The target was a DUF2384 domain-containing protein: MSVSFDTVRSLRKLVRLKLGATELERAYLNAPQTALGDRSPQEILERRDFYEIMRLSVMVSSMSPPNHSDTQAA

The starting antibody Fv, numbered sequentially along each chain, was: VH: QVQLVQSGAEVKKPGASVKVSCKASGYTFTDEPMHWVRQAPGQGLEWMGRIIPAEGDTKYAPRLQDRVTMTRDTSTSTVYMELSSLRSEDTAVYYCARNDPGQIHIAYWGQGTTVTVSS VL: DVVMTQSPLSLPVTLGQPASISCKSSQSLLDLEGDNALNWFQQRPGQSPRRLIYEASNRASGVPDRFSGSGSGTDFTLKISRVEAEDVGVYYCMQDDQSPYTFGQGTRLEIK

Co-folded model of the target and the binder:
């Protein structure tokens, strides 16, 4: 079952909300990740496969920017 | 129906701290980001930051980041904004505001909490 | 920070006449999804802000169709086709493309 285009748009916007800027969203979406089998989140979003999108959605929802006291350690 | 009910008015002296609460109802509290926006008397609106209640993720306006702390209590569906080292220019109405589901834009506003900082 | 500039700051209007408010951002608000991260709010005297328009041109639920938004990139406009007495208040544009979110200075609409 393919995930709707609106669901993908909402997930991209959640990335921007979490990271705080379109440029950070772009960097995240284009970076390969080991948890995604060395694929980028953008590649996952383009396929719109139900299971892959649900996994990515959990990853994005669990995303936590470094807290203010630890920003230099990231 | 969505409701955001804020704590009552506060009068504070310079150098003190204030903690304003915002109790949410009518939706699943952890699903939507909550923002804080303030408005000085006769002035415009200033975004202070937001908290994502599910994990407590915060992002603050840089101008306030060394004085503002946002927290939440999921058991009471309440978010809090604490502003420390108060100055007279912090006199304002403080609003909590919630995103619209699925669109990630501020849509619903609390009634506001007046904080007055005077010597 | 993205600077949002509204004009006019004061807008006296005769009942039943149109009104137009401009909002300009210091950088493009067009996001990666192709949407403009520009919102309009109305604040009636003594009330909390109320959302009118999101993504530059979409009316929020319950907002009368005499309100419309337009524009893209850096130049945006809110229009009221026929001003009614309940439209008195201050109108704010806000960008939510990048943190910190920023508002225009506000436009005070009054009936003359």
């Amino acid at each position: 079952m393919s995930v709707s285009f609106d669901t993908v748009r909402s997930l991209r916007k959640l990335v921007r909300l979490k990271l705080g800027a379109t440029e950070l969203e772009r960097a995240y979406l284009n970076a390969p990740q080991t948890a995604l089998g060395d694929r980028s989140p953008q590649e996952i979003l383009e396929r719109r496969d139900f299971y892959e999108i649900m996994r990515l959605s959990v990853m994005v929802s669990s995303m936590s920017p470094p807290n203010h006291s630890d920003t230099q350690a990231a | 129906q969505v409701q955001l009910v804020q704590s009552g008015a506060e009068v504070k002296k310079p150098g003190a701290s204030v903690k304003v609460s915002c109790k949410a109802s009518g939706y699943t509290f952890t699903d939507e980001p909550m923002h804080w926006v303030r408005q000085a008397p006769g002035q415009g609106l200033e975004w202070m930051g937001r908290i994502i209640p599910a994990e407590g993720d915060t992002k603050y306006a840089p101008r306030l980041q060394d004085r503002v702390t946002m927290t939440r209590d999921t058991s009471t569906s309440t978010v809090y904004m604490e502003l420390s080292s108060l100055r007279s220019e912090d006199t304002a109405v403080y609003y909590c505001a919630r995103n619209d589901p699925g669109q990630i834009h501020i849509a619903y506003w609390g009634q506001g909490t007046t904080v007055t900082v005077s010597s | 920070d993205v600077v949002m500039t509204q004009s006019p700051l004061s807008l006296p209007v005769t009942l039943g006449q149109p009104a137009s408010i401009s909002c300009k951002s210091s950088q493009s608000l067009l996001d990666l999804e192709g949407d403009n991260a520009l919102n309009w709010f109305q604040q009636r005297p003594g009330q909390s802000p109320r959302r009118l328009i999101y993504e530059a041109s979409n009316r929020a639920s319950g907002v009368p169709d005499r309100f419309s938004g337009s524009g893209s990139g850096t130049d945006f406009t809110l229009k009221i086709s026929r001003v009614e007495a309940e439209d008195v208040g201050v109108y704010y544009c806000m960008q939510d493309d990048q943190s910190p979110y920023t508002f225009g200075q506000g436009t005070r609409l009054e009936i003359k």

All structures and changes in binding were computed predictions, and none was checked by experiment.

## Design 1

Lysine in place of heavy-chain Arg50, with arginine in place of light-chain Ser99, was predicted to impair binding. Arg50 had hydrogen-bonded to the backbone of target Leu17 and Lys18, and Ser99 had paired backbone to backbone with target Gly20. The variant could not be placed reliably, so neither edit could be singled out.

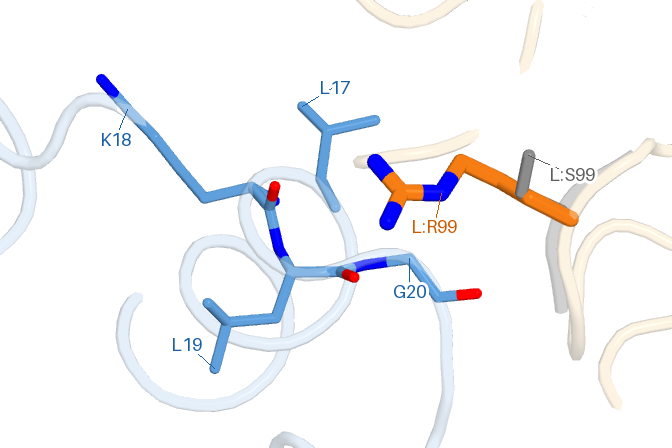
Arginine (orange) in place of light-chain Ser99 (gray), overlaid on the parent pose near target Leu17 to Gly20 (blue). In every panel, a dashed line is a polar contact in that particular model; the discussion ignores those that don't recur across predictions.

## Design 2

With leucine in place of light-chain Tyr101, computed binding went down. The tyrosine had only grazed target Leu17, and no dependable pose emerged, leaving the loss unexplained by contacts.

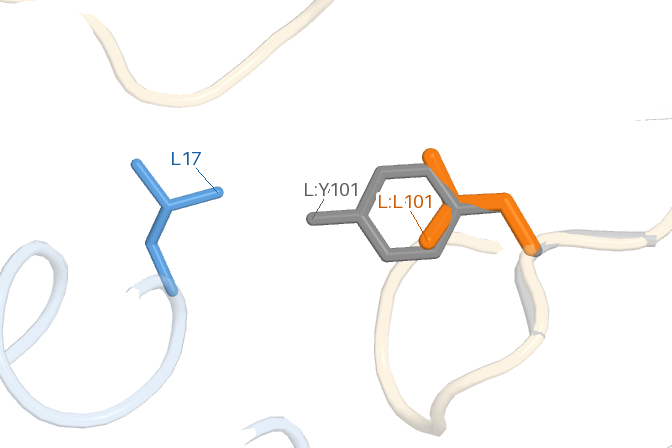
Leucine in place of light-chain Tyr101, overlaid on the parent pose near target Leu17.

## Design 3

Glycine in place of light-chain Asp31 and threonine in place of light-chain Tyr101 were together predicted to be damaging. The new pose was uncertain. Glycine could not keep Asp31's salt bridge to target Arg16, a plausible cost, although replacing Tyr101 alone had also been unfavorable.

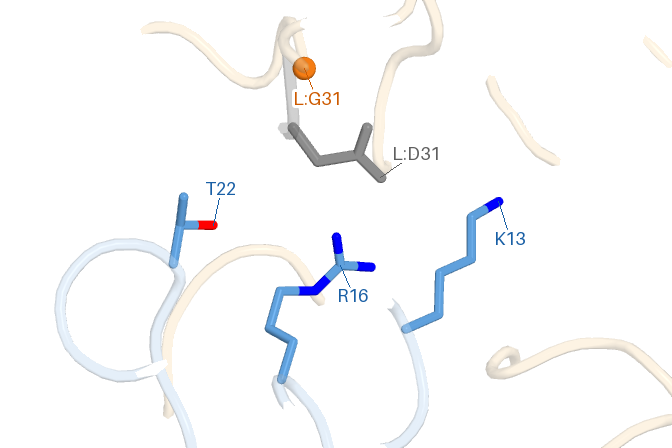
Glycine in place of light-chain Asp31, overlaid on the parent pose near target Lys13, Arg16 and Thr22.

## Design 4

Aspartate in place of light-chain Ala37, with proline in place of light-chain Asp97, was predicted to improve binding. Where alanine had only brushed target Arg16, aspartate formed a salt bridge. Proline gave up a hydrogen bond to target Thr22, but light-chain Gln98 supplied one instead. The new charge pair may have driven the gain, though it was not tested alone. This became the parent sequence.

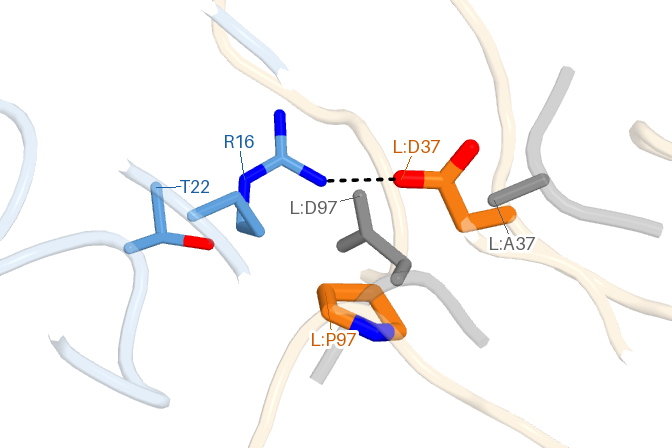
Aspartate and proline in place of light-chain Ala37 and Asp97, with target Arg16 and Thr22.

## Design 5

Glutamine in place of heavy-chain Glu55 and glycine in place of heavy-chain Asp57 sent computed binding down. Both acids had formed salt bridges with target Lys18. No reliable pose resulted, but leaving that lysine without its acidic partners was a likely cause.

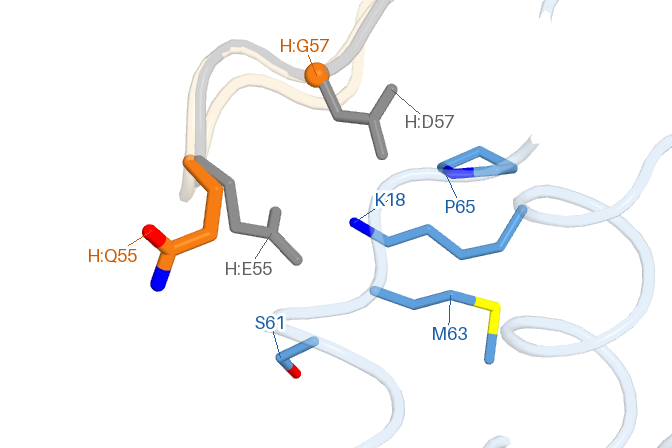
Glutamine and glycine in place of heavy-chain Glu55 and Asp57, overlaid on the parent pose near target Lys18, Ser61 and Pro65.

## Design 6

Asparagine in place of light-chain Pro97 was predicted to be tolerated, with binding about level. The amide hydrogen-bonded to target Thr22, which proline had scarcely reached. Meanwhile, light-chain Glu33 came close to target Glu25, and their repulsion may have offset the bond. The parent sequence kept proline.

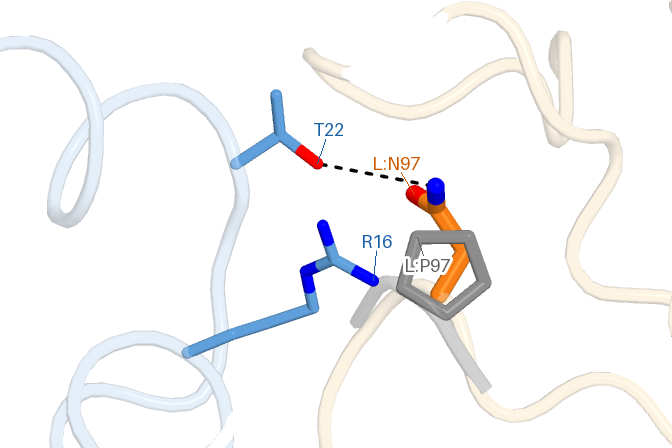
Asparagine in place of light-chain Pro97, with target Arg16 and Thr22.

## Design 7

Alanine in place of heavy-chain Pro33 was predicted to be advantageous. Proline had rested against target Leu17. The smaller alanine hardly met it, and heavy-chain Ile52 took up the contact, perhaps giving the leucine a better hydrophobic fit. The edit was carried forward.

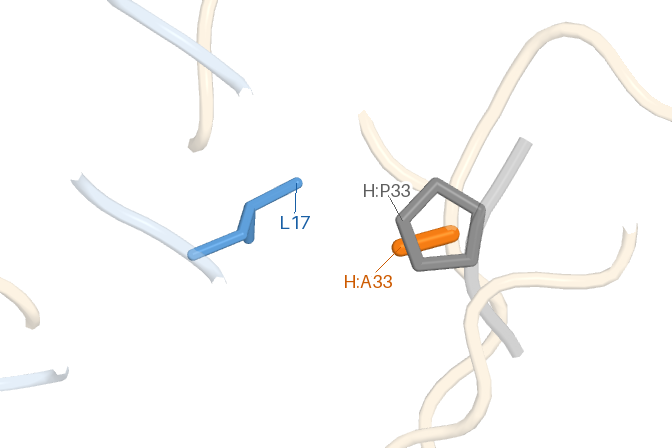
Alanine in place of heavy-chain Pro33, with target Leu17.

## Design 8

With tyrosine in place of heavy-chain Asp57 and valine in place of heavy-chain Gln103, computed binding went down sharply. Asp57 had formed a salt bridge with target Lys18, whereas Gln103 had only skimmed target Lys13. Trading the acid for a bulky neutral ring seemed the likelier cost, but there was no trustworthy pose to check.

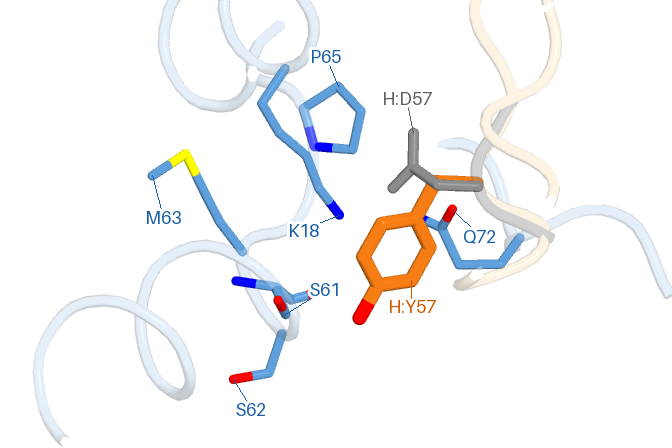
Tyrosine in place of heavy-chain Asp57, overlaid on the parent pose near target Lys18, Ser61 and Pro65.

## Design 9

Proline in place of heavy-chain Ile104, with valine in place of light-chain Ser99, was predicted to improve binding. Isoleucine had lain across target Lys13, Arg16 and Leu17, while proline leaned only on Arg16. Valine kept serine's backbone hydrogen bond with target Gly20, which needed no hydroxyl.

Nearby, heavy-chain Asp100 gained a backbone hydrogen bond to target Lys13, and light-chain Asp96 engaged target Arg16 through its backbone and a salt bridge. The benefit may therefore have come indirectly, from how the loops settled. Both edits entered the parent sequence.

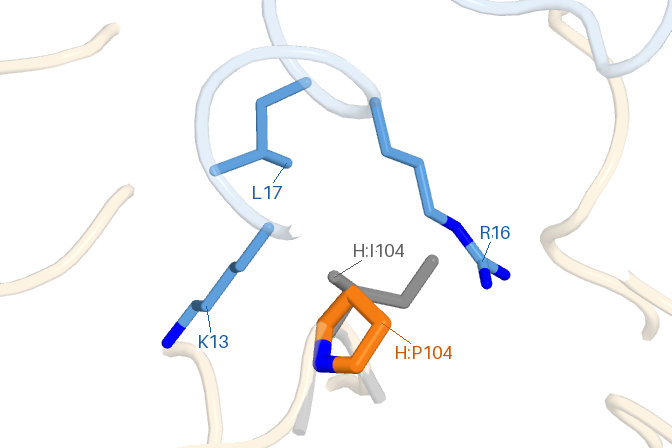
Proline in place of heavy-chain Ile104, with target Lys13, Arg16 and Leu17.

## Design 10

Lysine in place of heavy-chain Arg50, now with arginine in place of light-chain Gln98, was predicted to be severely damaging. Arg50 had hydrogen-bonded to the backbone of target Leu17, and Gln98 had sat against target Ala21. The pose was unresolved. Lysine may have lacked arginine's reach, and extra positive charge probably suited this basic surface poorly.

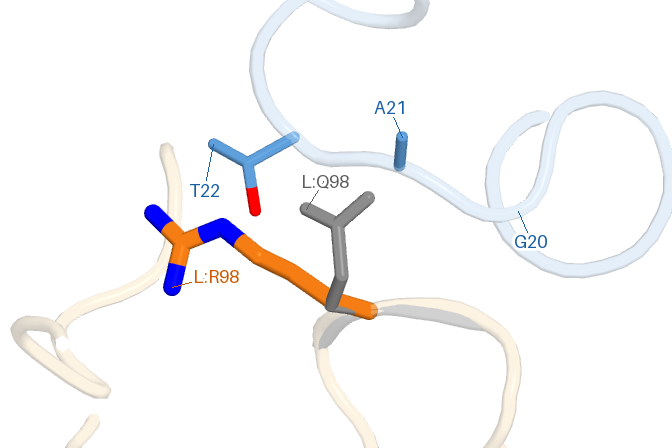
Arginine in place of light-chain Gln98, overlaid on the parent pose near target Gly20, Ala21 and Thr22.

## Design 11

Tryptophan in place of heavy-chain Glu32 and glutamate in place of light-chain Asp37 were predicted to impair binding greatly. In the parent sequence, salt bridges had joined Glu32 to target Lys13 and Asp37 to target Arg16. Tryptophan removed a charge, and glutamate may have been too long for its site. Without a credible pose, either or both could have been responsible.

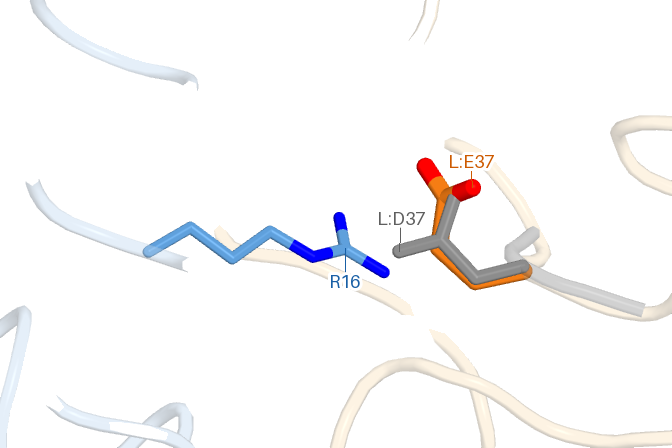
Glutamate in place of light-chain Asp37, overlaid on the parent pose near target Arg16.

## Design 12

This design put lysine in place of heavy-chain Glu55, threonine in place of light-chain Asp37 and arginine in place of light-chain Gln98. Computed binding went down steeply. The original residues had contacted target Ser61, Arg16 and Ala21, respectively. New contacts could not be assigned, but losing Asp37's salt bridge while adding positive charge likely worked against the basic site.

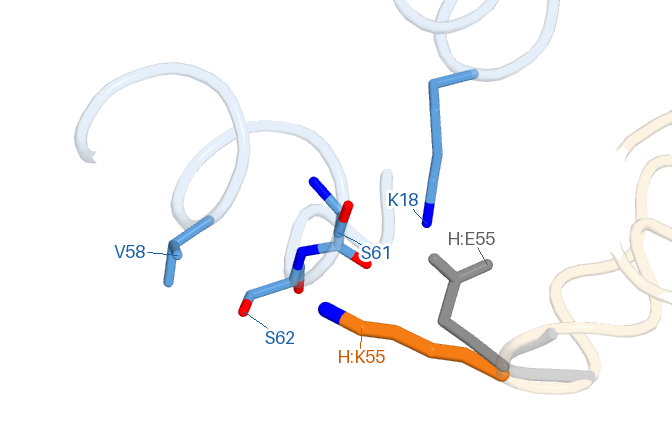
Lysine in place of heavy-chain Glu55, overlaid on the parent pose near target Lys18 and Ser61.

## Design 13

Aspartate in place of heavy-chain Glu55 left computed binding essentially unchanged. The shorter acid exchanged contact with target Ser61 for a salt bridge to target Lys18, apparently an even trade. The edit was not kept.

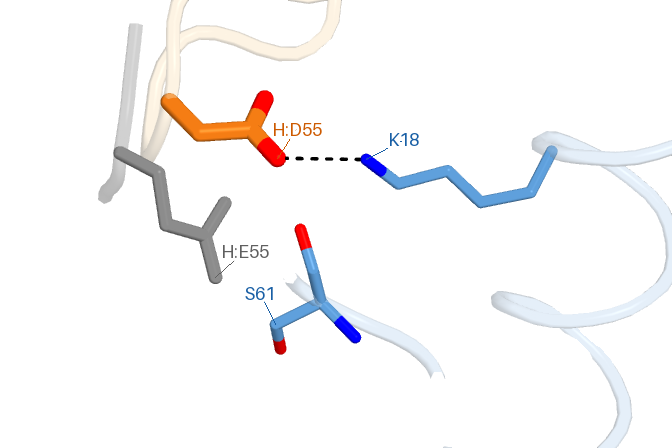
Aspartate in place of heavy-chain Glu55, with target Lys18 and Ser61.

## Design 14

With phenylalanine in place of heavy-chain Thr58, tyrosine in place of light-chain Glu55 and glutamate in place of light-chain Pro97, computed binding went up. Neither Thr58 nor this Glu55 had held a steady target contact in the parent sequence. Now phenylalanine met target His68, and tyrosine lay against target Lys13 and hydrogen-bonded to it. Glutamate replaced proline's glancing contacts with hydrogen bonds to the backbone and side chain of target Thr22.

The pose also shifted. Target Lys13 lost its bonds to heavy-chain Glu32, Asp100 and Gln103, but gained a salt bridge with light-chain Asp31 and contact with heavy-chain Pro104. No single edit could be credited, and all were carried forward.

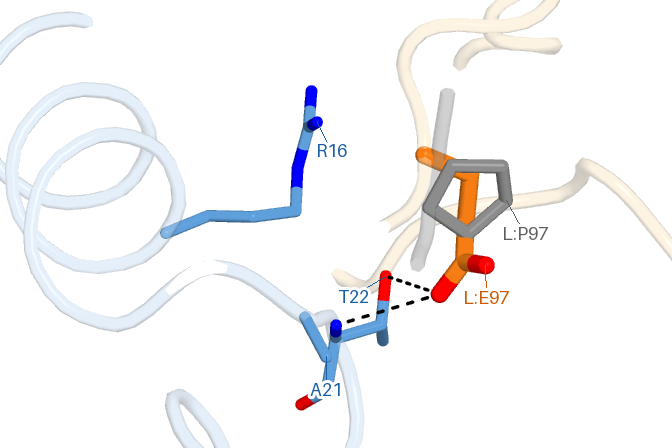
Glutamate in place of light-chain Pro97, with target Arg16, Ala21 and Thr22.

## Design 15

Threonine in place of heavy-chain Asp57, with alanine in place of light-chain Leu32, was predicted to be highly damaging. Threonine touched target Pro65 but lost the salt bridge to target Lys18. Leucine had spanned target Thr22, Glu25 and Arg26, whereas alanine reached only Arg26. Heavy-chain Ile52 also came away from target Leu17. Lost charge pairing and thinner packing plausibly both contributed.

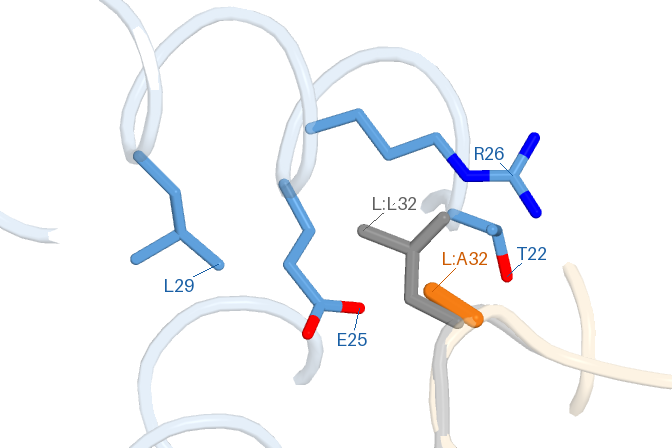
Alanine in place of light-chain Leu32, with target Thr22, Glu25, Arg26 and Leu29.

## Final sequence and target preferences

Design 14 was the best overall, with a confidently modelled interface and predicted binding far above that of the start: VH: QVQLVQSGAEVKKPGASVKVSCKASGYTFTDEAMHWVRQAPGQGLEWMGRIIPAEGDFKYAPRLQDRVTMTRDTSTSTVYMELSSLRSEDTAVYYCARNDPGQPHIAYWGQGTTVTVSS VL: DVVMTQSPLSLPVTLGQPASISCKSSQSLLDLEGDNDLNWFQQRPGQSPRRLIYYASNRASGVPDRFSGSGSGTDFTLKISRVEAEDVGVYYCMQDEQVPYTFGQGTRLEIK

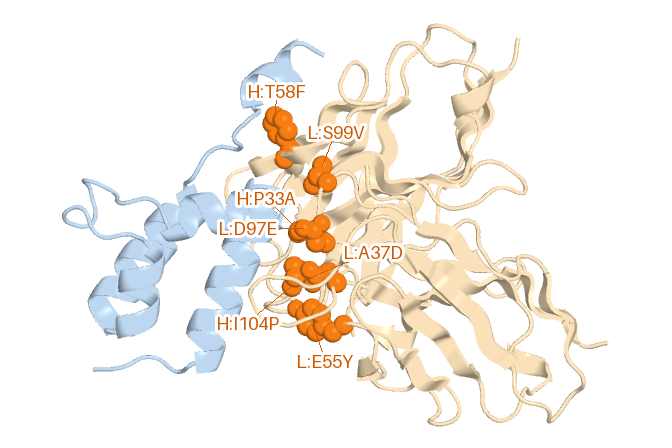
The final complex, with the target pale blue, the binder pale orange and side chains differing from the start as orange spheres.

The retained edits gave heavy-chain Ala33, Phe58 and Pro104, and light-chain Asp37, Tyr55, Glu97 and Val99. Only Ala33 had been introduced alone.

The predictions favored acids facing the target's basic helix: light-chain Asp31, Glu33, Asp35 and Asp37 around target Arg9, Lys13 and Arg16, and heavy-chain Asp57 at target Lys18. They also favored hydrogen bonds to the target backbone, from heavy-chain Arg50 to Leu17, light-chain Glu97 to Thr22, and the backbone of light-chain Val99 to Gly20.

Around these polar contacts, the preferred design had aliphatic side chains at light-chain Leu32 and heavy-chain Ile52, a small one at heavy-chain position 33, and aromatic rings against target Lys13 and His68. The predictions argued against replacing light-chain Tyr101, despite its slight contact. On the evidence of combined edits only, they also disfavored adding positive charge, replacing heavy-chain Arg50 or Asp57, altering light-chain Asp37, and shortening light-chain Leu32.